The target was 6-hydroxymethyl-7,8-dihydropterin pyrophosphokinase from Thermoproteaceae.

Target sequence: MWLTDPLEWQYIYTLAKSLLPGLSFHRDEEAAELASRLGGLPIGKLREFDWTRPVIYMPPFKRIAEGTVVVAVEGRTAKKLAGLGVRPHVVVTDLDFEPDYIDIGLIAVVHAHGDNIDRLAEYARGLRIYTVQTPPRPNTYNVGGFTDGDRAIYLAIAMGAREIIVSGFYPEEPIKRNDEVKRRKLALAKALIKRLSSRALLNMI

Starting minibinder sequence: MRRRFSFSFFGDDSDSEMDRLLRRFQDSDYKNYDEEVEDLEKIFFLGDEAIKRRPRSSFDEEDWQKVFREADDEEERRR

This is the structural model for those sequences.
């Protein structure tokens, strides 16, 4: 099911293919097919939360704020929140950082793509919703987004949010100038998040 | 060896302007991060404007799957 405009997905994926070497559509299709077979909860389970003012935590974060639903980007963020006495409702992840902690949330929104095919089945036990970066297969959703952080914002908007609290930094600014690919990924994510400010009020803390 | 990327995904003048902006972005040696982000914002703006002129029903999933599969195959041959 499309939770973003397919034309928007088309040009964002085109941009990603042109700027980021190693992105494989064939492997992204393979990941989407596996996610479809694993099967997750219907998206309606996420709509049961109160999305009037979500709070999204991105690594690293420093500030806690009250929100109507708590979203953690990555398992390590869910772990840190739990240590501070805050239990997330939703964890948004591609299984890359401390995926053992994604069940701290009530539902894990797991992104399936070419680089995590071998981990999808390993972490399938629990309440899951699968996102993909191809045209969606049955039981999967294309929410849009580029990184877990900006995808969490796309997800909140798709759930009807018009005001979103974001606690944490954009993807880290590059410290080393010799890693051009990481710098481009960071710049793409930051530009995409800035663009989303036209669709919802983003309160960055 | 640096290869220029050229797209004609939207089939109008914004595709041509998008191609020029992408080439400039790929060729640029940005001295700071904010300038790189500003150019990406222009790219996103052009894409958003082009989408406004196209109905969602113009999206052909099979065409774009073929385009992206072919892009993968071409990248593999360049290896």
């Amino acid at each position: 099911m499309w939770l973003t405009d397919p034309l928007e997905w088309q040009y964002i994926y085109t941009l990603a293919k042109s700027l980021l070497p190693g992105l494989s559509f064939h492997r992204d299709e393979e990941a989407a097919e596996l996610a479809s077979r694993l099967g997750g909860l219907p998206i309606g389970k996420l709509r049961e939360f109160d999305w009037t003012r979500p709070v999204i935590y991105m690594p690293p974060f420093k500030r806690i704020a009250e929100g109507t639903v708590v979203v953690a980007v990555e398992g390590r963020t869910a772990k840190k929140l739990a240590g501070l006495g805050v239990r997330p409702h939703v964890v948004v992840t591609d299984l890359d950082f401390e995926p053992d902690y994604i069940d701290i949330g009530l539902i894990a929104v797991v992104h399936a793509h070419g680089d995590n095919i071998d981990r999808l089945a390993e972490y399938a036990r629990g309440l899951r919703i699968y996102t993909v970066q191809t045209p969606p297969r049955p039981n999967t959703y294309n929410v849009g987004g580029f990184t877990d952080g900006d995808r969490a914002i796309y997800l909140a908007i798709a759930m009807g949010a018009r005001e979103i609290i974001v606690s944490g930094f954009y993807p880290e600014e590059p410290i080393k100038r010799n890693d051009e690919v990481k710098r481009r990924k960071l710049a793409l994510a930051k530009a995409l998040i800035k663009r989303l400010s036209s669709r919802a009020l983003l309160n960055m803390i | 060896m640096r290869r220029r990327f050229s797209f004609s995904f939207f089939g109008d003048d914004s595709d041509s302007e998008m191609d020029r902006l992408l080439r400039r972005f790929q060729d640029s040696d940005y001295k700071n991060y904010d300038e790189e982000v500003e150019d990406l914002e222009k790219i996103f703006f052009l894409g958003d404007e082009a989408i406004k002129r196209r109905p969602r029903s113009s999206f052909d999933e099979e065409d774009w799957q073929k385009v992206f599969r072919e892009a993968d195959d071409e990248e593999e041959r360049r290896r």

All structures were predicted and all binding outcomes inferred from them; nothing was measured.

## Mutant 1: F44P, R56T, F59L, E75K

In the binder's second helix, F44 lay against target Y11, L15, A191, L192 and R195. Loop residues R56 and F59 both touched target P6, with F59 also covering W2, L7, W9 and Q10. Binder E75 formed a salt bridge with target K17.

Predicted binding was far weaker, and the starting design remained the incumbent. No reliable pose emerged. Proline may have distorted the helix while removing a large hydrophobic contact, but its effect was not isolated.

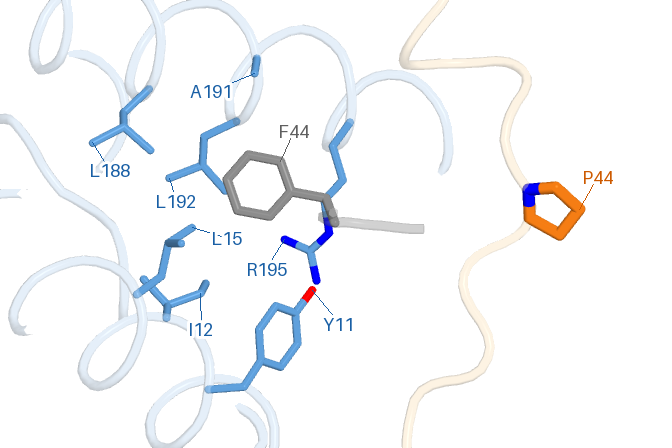
F44P, laid onto the earlier pose near target Y11, L15 and L192, with the old side chain gray, the new one orange and target residues blue. Dashes in these pictures mark polar contacts in a single prediction; only those that persist from model to model count as bonds in the text.

## Mutant 2: F44R, P55F

Arginine replaced the F44 ring lodged between target L15 and L192, and phenylalanine replaced loop residue P55, which only grazed target L7.

Predicted affinity decreased sharply, and the binder could not be placed with confidence. A charge probably suited that hydrophobic patch poorly, although P55F may also have contributed.

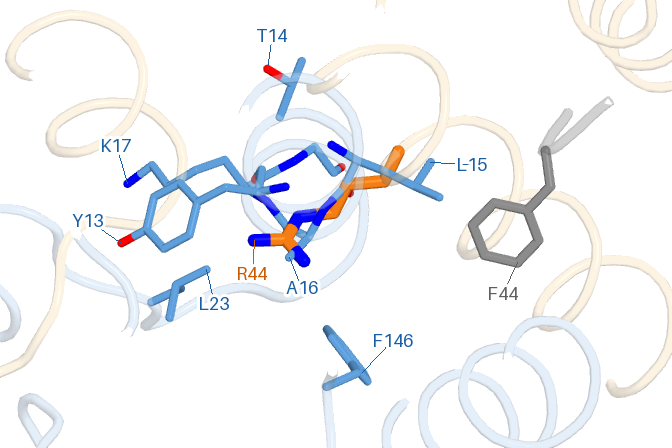
F44R, laid onto the earlier pose, with target Y13, T14, L15 and S18.

## Mutant 3: F10L, D34P, F44D, F68M

Binder F10 had touched target Y11, D34 had brushed target K190, and F44 had filled the hydrophobic patch. F68, in the third helix, had rested against target W9, Y13, T14 and F25.

The modelled interaction got much weaker, leaving no trustworthy contacts to inspect. A buried aspartate and a helical proline were both plausible causes.

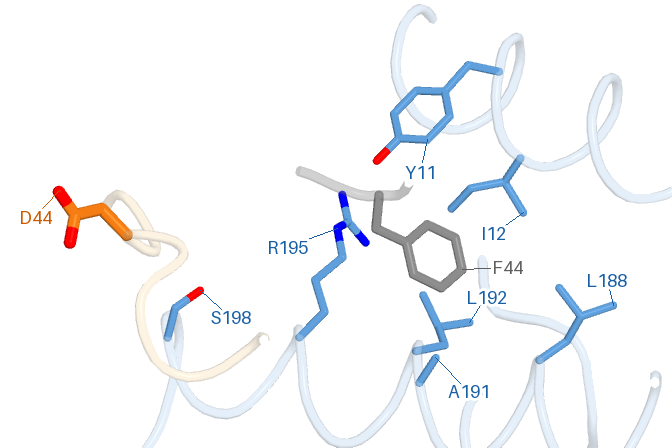
F44D, laid onto the earlier pose near target Y11, L192 and R195.

## Mutant 4: Q26Y, Y30W, G47P, R56Q

Q26, in the first helix, had touched target L19 and hydrogen-bonded with S18 and R184. Binder Y30 had no lasting contact, G47 skimmed target Y11, and R56 met target P6.

Predicted binding was again far weaker, with the pose uncertain. Proline within the second helix may have disrupted the binding face, though any of the replacements could have mattered.

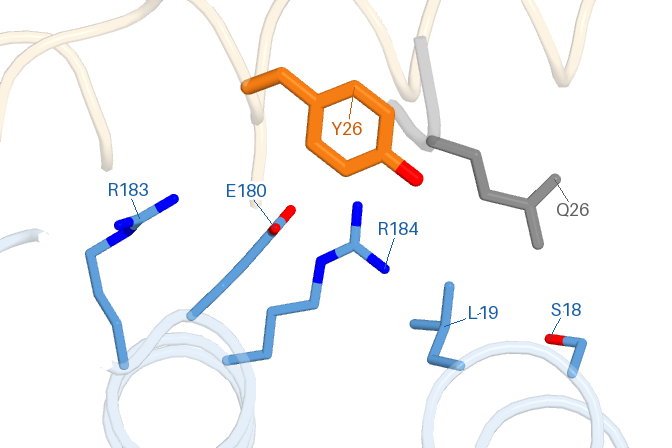
Q26Y, laid onto the earlier pose near target S18, L19 and R184.

## Mutant 5: E36A, I43V

On the second helix, E36 had paired with target R183 and touched A187, while I43 leaned on target L15.

Predicted affinity was essentially unchanged, so the incumbent stayed. A36 lost the salt bridge; V43 kept target L15 and added a backbone hydrogen bond to Y11. The salt bridge appeared dispensable, unless the two effects cancelled.

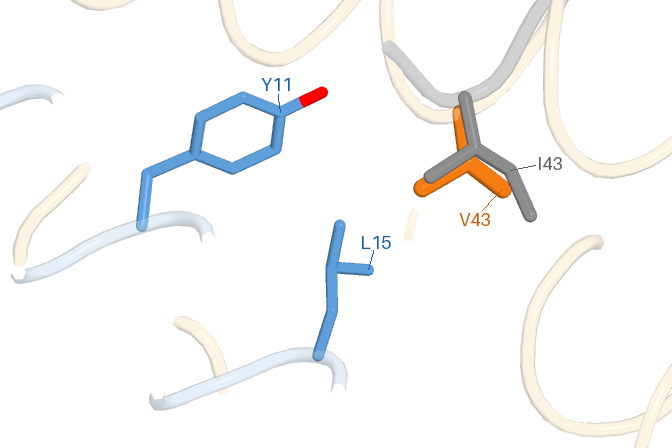
I43V beside target Y11 and L15.

## Mutant 6: E36I, I51L

Isoleucine replaced E36, the partner of target R183. Further along the helix, leucine replaced I51, which had contacted target L7, E8 and Y11.

The modelled interaction held about steady, and neither replacement was kept. I36 touched target A187, and L51 retained its predecessor's partners. Both sites seemed to tolerate different aliphatic side chains.

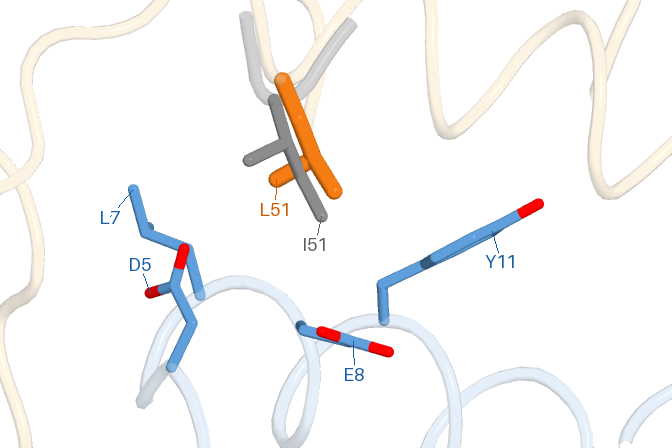
I51L beside target L7, E8 and Y11.

## Mutant 7: F10L

Loop residue F10, which had rested on target Y11, became leucine.

Predicted binding was stronger, and this mutant became the incumbent. L10 still touched target Y11, while binder F7 and L22 now reached target L15, and E41 reached target A191. Hydrogen bonds to target Q10 and H26 were lost. The smaller hydrophobic side chain may have let its neighbours settle closer.

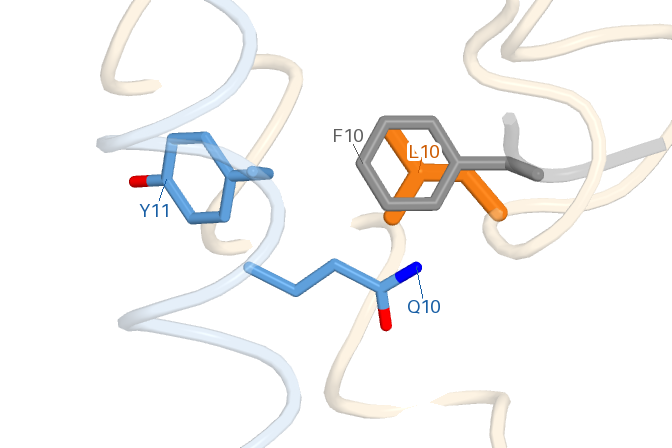
F10L beside target Q10 and Y11.

## Mutant 8: Y33H, E36D

Y33, early in the second helix, had lain across target L186, A187 and K190, hydrogen-bonding to the backbone of L186 and A187. E36 had engaged target R183 and A187.

Predicted affinity decreased, and the pair was dropped. H33 kept the packing but exchanged the backbone bonds for a hydrogen bond to target K190. D36 kept the salt bridge but left target A187. Shorter reach at either position may have loosened the fit.

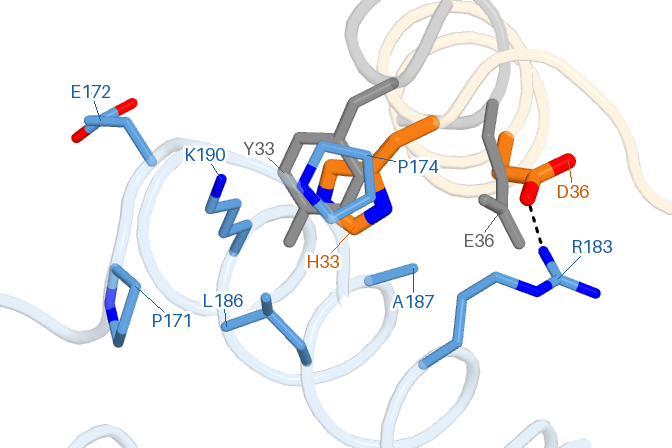
Y33H and E36D near target R183, L186, A187 and K190.

## Mutant 9: R2Y, F59N, W64F, D72Q

Binder R2 had no persistent partner, and F59 had covered the target around W2 and P6. On the third helix, W64 had touched target W9, Q10, Y13, F25 and P135, while D72 paired with target K17 and bonded to the backbone of F25 and H26.

The modelled interaction got far weaker. Y2 and N59 held no stable contacts, F64 shifted toward target P6 and L7, and Q72 touched target F25 and E29 without the former polar bonds. This end of the binder had probably lost its anchoring, with no single replacement clearly responsible.

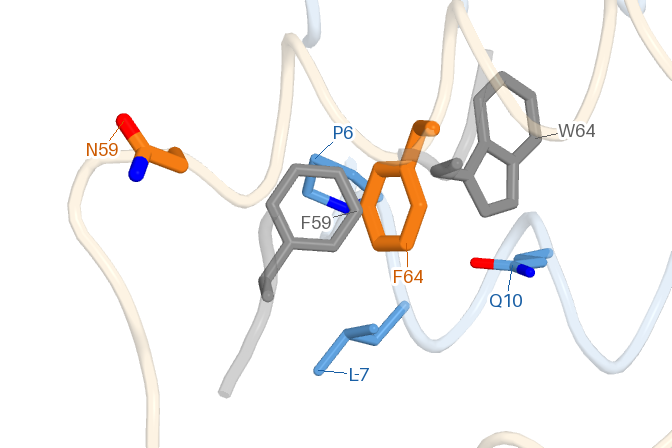
W64F and F59N near target P6, L7 and Q10, with the old binder laid onto the new pose.

## Mutant 10: E17Q, L40I, I51V, W64M

E17, in the first helix, had no regular contact. Binder L40 had touched target A187 and L188, I51 had met target L7, E8 and Y11, and W64 had occupied the aromatic patch around target W9 and F25.

Predicted affinity increased, and all four replacements joined F10L in the incumbent. Q17 stayed unengaged, I40 added target L19 and A191, and V51 traded target E8 for D5. M64 lost only target Y13, suggesting that flexible methionine could fill that patch. The gain could not be assigned to one replacement.

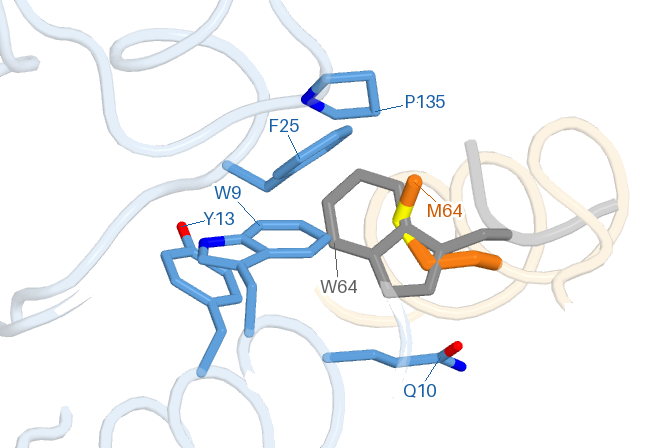
W64M among target W9, Q10, Y13, F25 and P135.

## Mutant 11: F68Q

Glutamine replaced F68, whose ring had sat against target Y13, T14, K17 and F25.

This single replacement made predicted binding much weaker. Q68 kept target Y13 and F25 and hydrogen-bonded to T14, but no longer packed against T14 or K17. A polar amide was apparently a poor substitute for a broad nonpolar ring beside these aromatics.

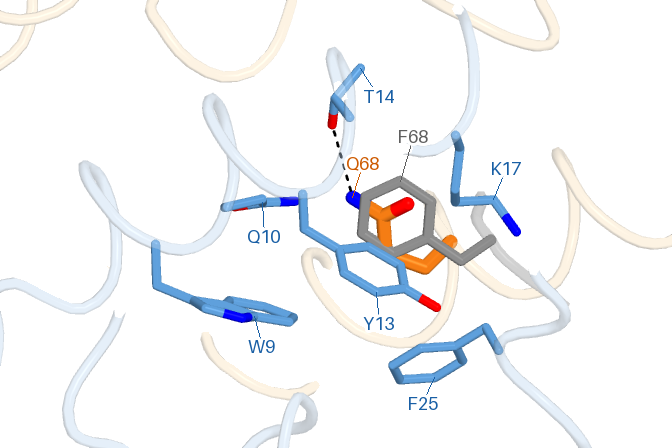
F68Q among target Y13, T14, K17 and F25.

## Mutant 12: E36I, F68Q

The F68 ring beside target Y13 and F25 was again replaced, together with E36, which in this incumbent paired with target R184.

The modelled interaction got weaker, though less severely than with F68Q alone. Q68 made the same contacts as before, and I36 rested on target A187. That packing might have softened the loss, although E36I had brought no gain alongside I51L.

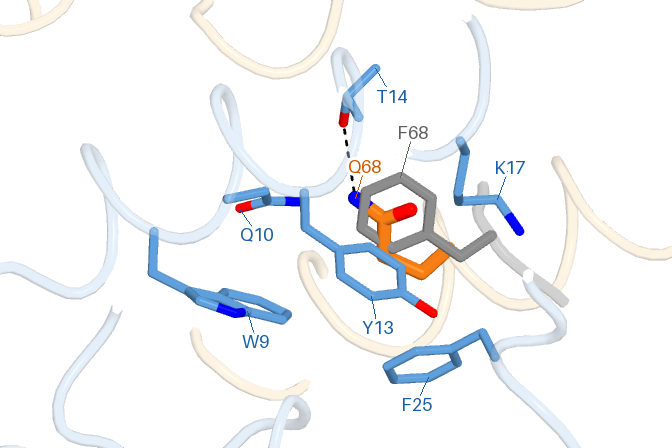
F68Q in the double mutant, near target Y13, T14 and F25.

## Mutant 13: F7H, L22F, S28A, E41D

In the binder's loops, F7 had touched target Y11 and T14, and S28 had grazed target R184. On its helices, L22 had met target L15, while E41 touched target A191 and paired with K194.

There was a large decrease in predicted affinity. H7 disengaged, F22 added target T14, A28 remained marginal, and D41 kept its salt bridge but left target A191. Lost hydrophobic cover from F7 was a plausible cause, though not tested separately.

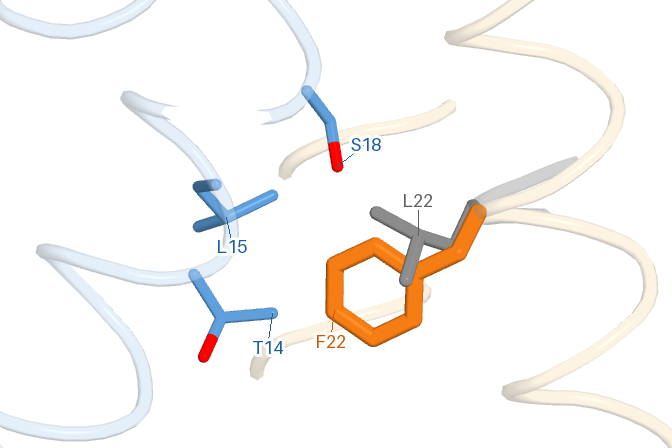
L22F beside target T14, L15 and S18.

## Mutant 14: R4F, F25L

Loop residue R4 had no sustained contact. Binder F25, in the first helix, had touched target L15 and L19, its backbone bonding to target R184.

Predicted binding was stronger, and both replacements entered the incumbent. F4 remained unengaged, while L25 kept target L19 and R184 but lost L15. The contacts did not explain the improvement.

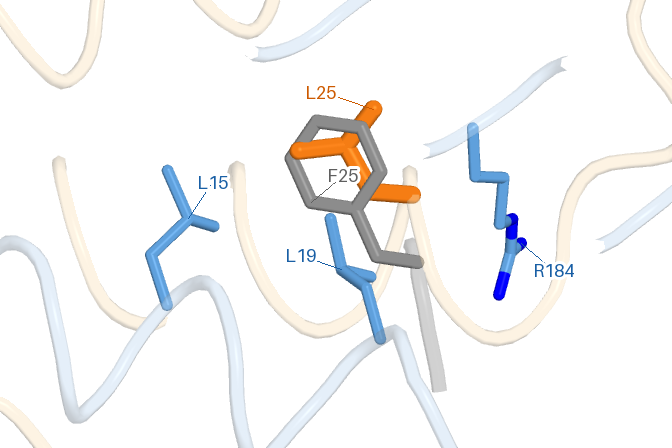
Binder F25L beside target L15, L19 and R184.

## Mutant 15: I40L

I40, which lay against target A187, L188 and A191, reverted to leucine.

Predicted affinity stayed about level, and the incumbent kept I40. L40 retained those contacts and added target L15. Either isomer seemed adequate, suggesting that mutant 10 owed its gain to more than L40I.

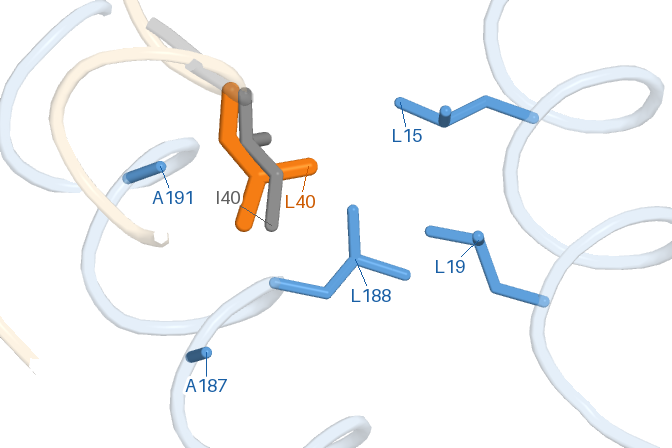
I40L among target L15, A187, L188 and A191.

## The resulting design

Mutant 14 was the best overall, carrying R4F, F10L, E17Q, F25L, L40I, I51V and W64M. Its predicted binding was far stronger than the starting design's, and its interface was modelled with confidence.

Final sequence: MRRFFSFSFLGDDSDSQMDRLLRRLQDSDYKNYDEEVEDIEKIFFLGDEAVKRRPRSSFDEEDMQKVFREADDEEERRR

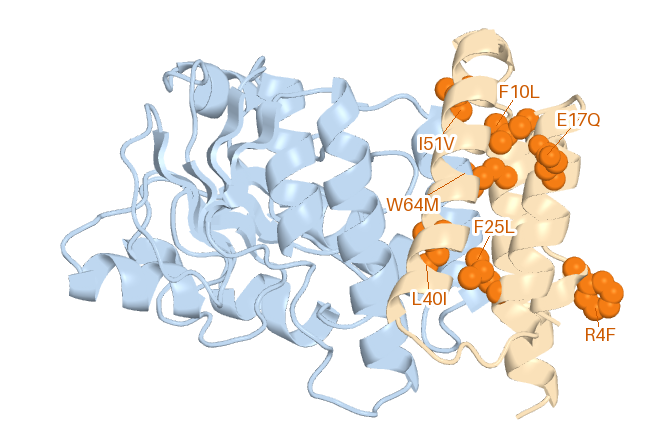
The final complex, with the target pale blue, the binder pale orange and side chains that differ from the start as orange spheres.

## What the predictions favored

The predictions favored hydrophobic cover across the target helices bearing Y11 and A191. Binder F68, against target Y13 and F25, was the best-supported anchor. F44 also appeared to need its ring, as perhaps did F7 and F59, although these were changed only in combination. Leucine was preferred to phenylalanine at binder position 10, and moderate nonpolar side chains suited 25, 40, 51 and 64.

The favored designs also kept binder Y33 and D72 bonded to the target backbone, with acidic E41, D48 and D72 facing target K194, R195 and K17, respectively. Position 36 seemed tolerant. The predictions argued against glutamine at 68 and, less conclusively, against charge at 44, proline in the second helix, and polar replacements at 7 or 59.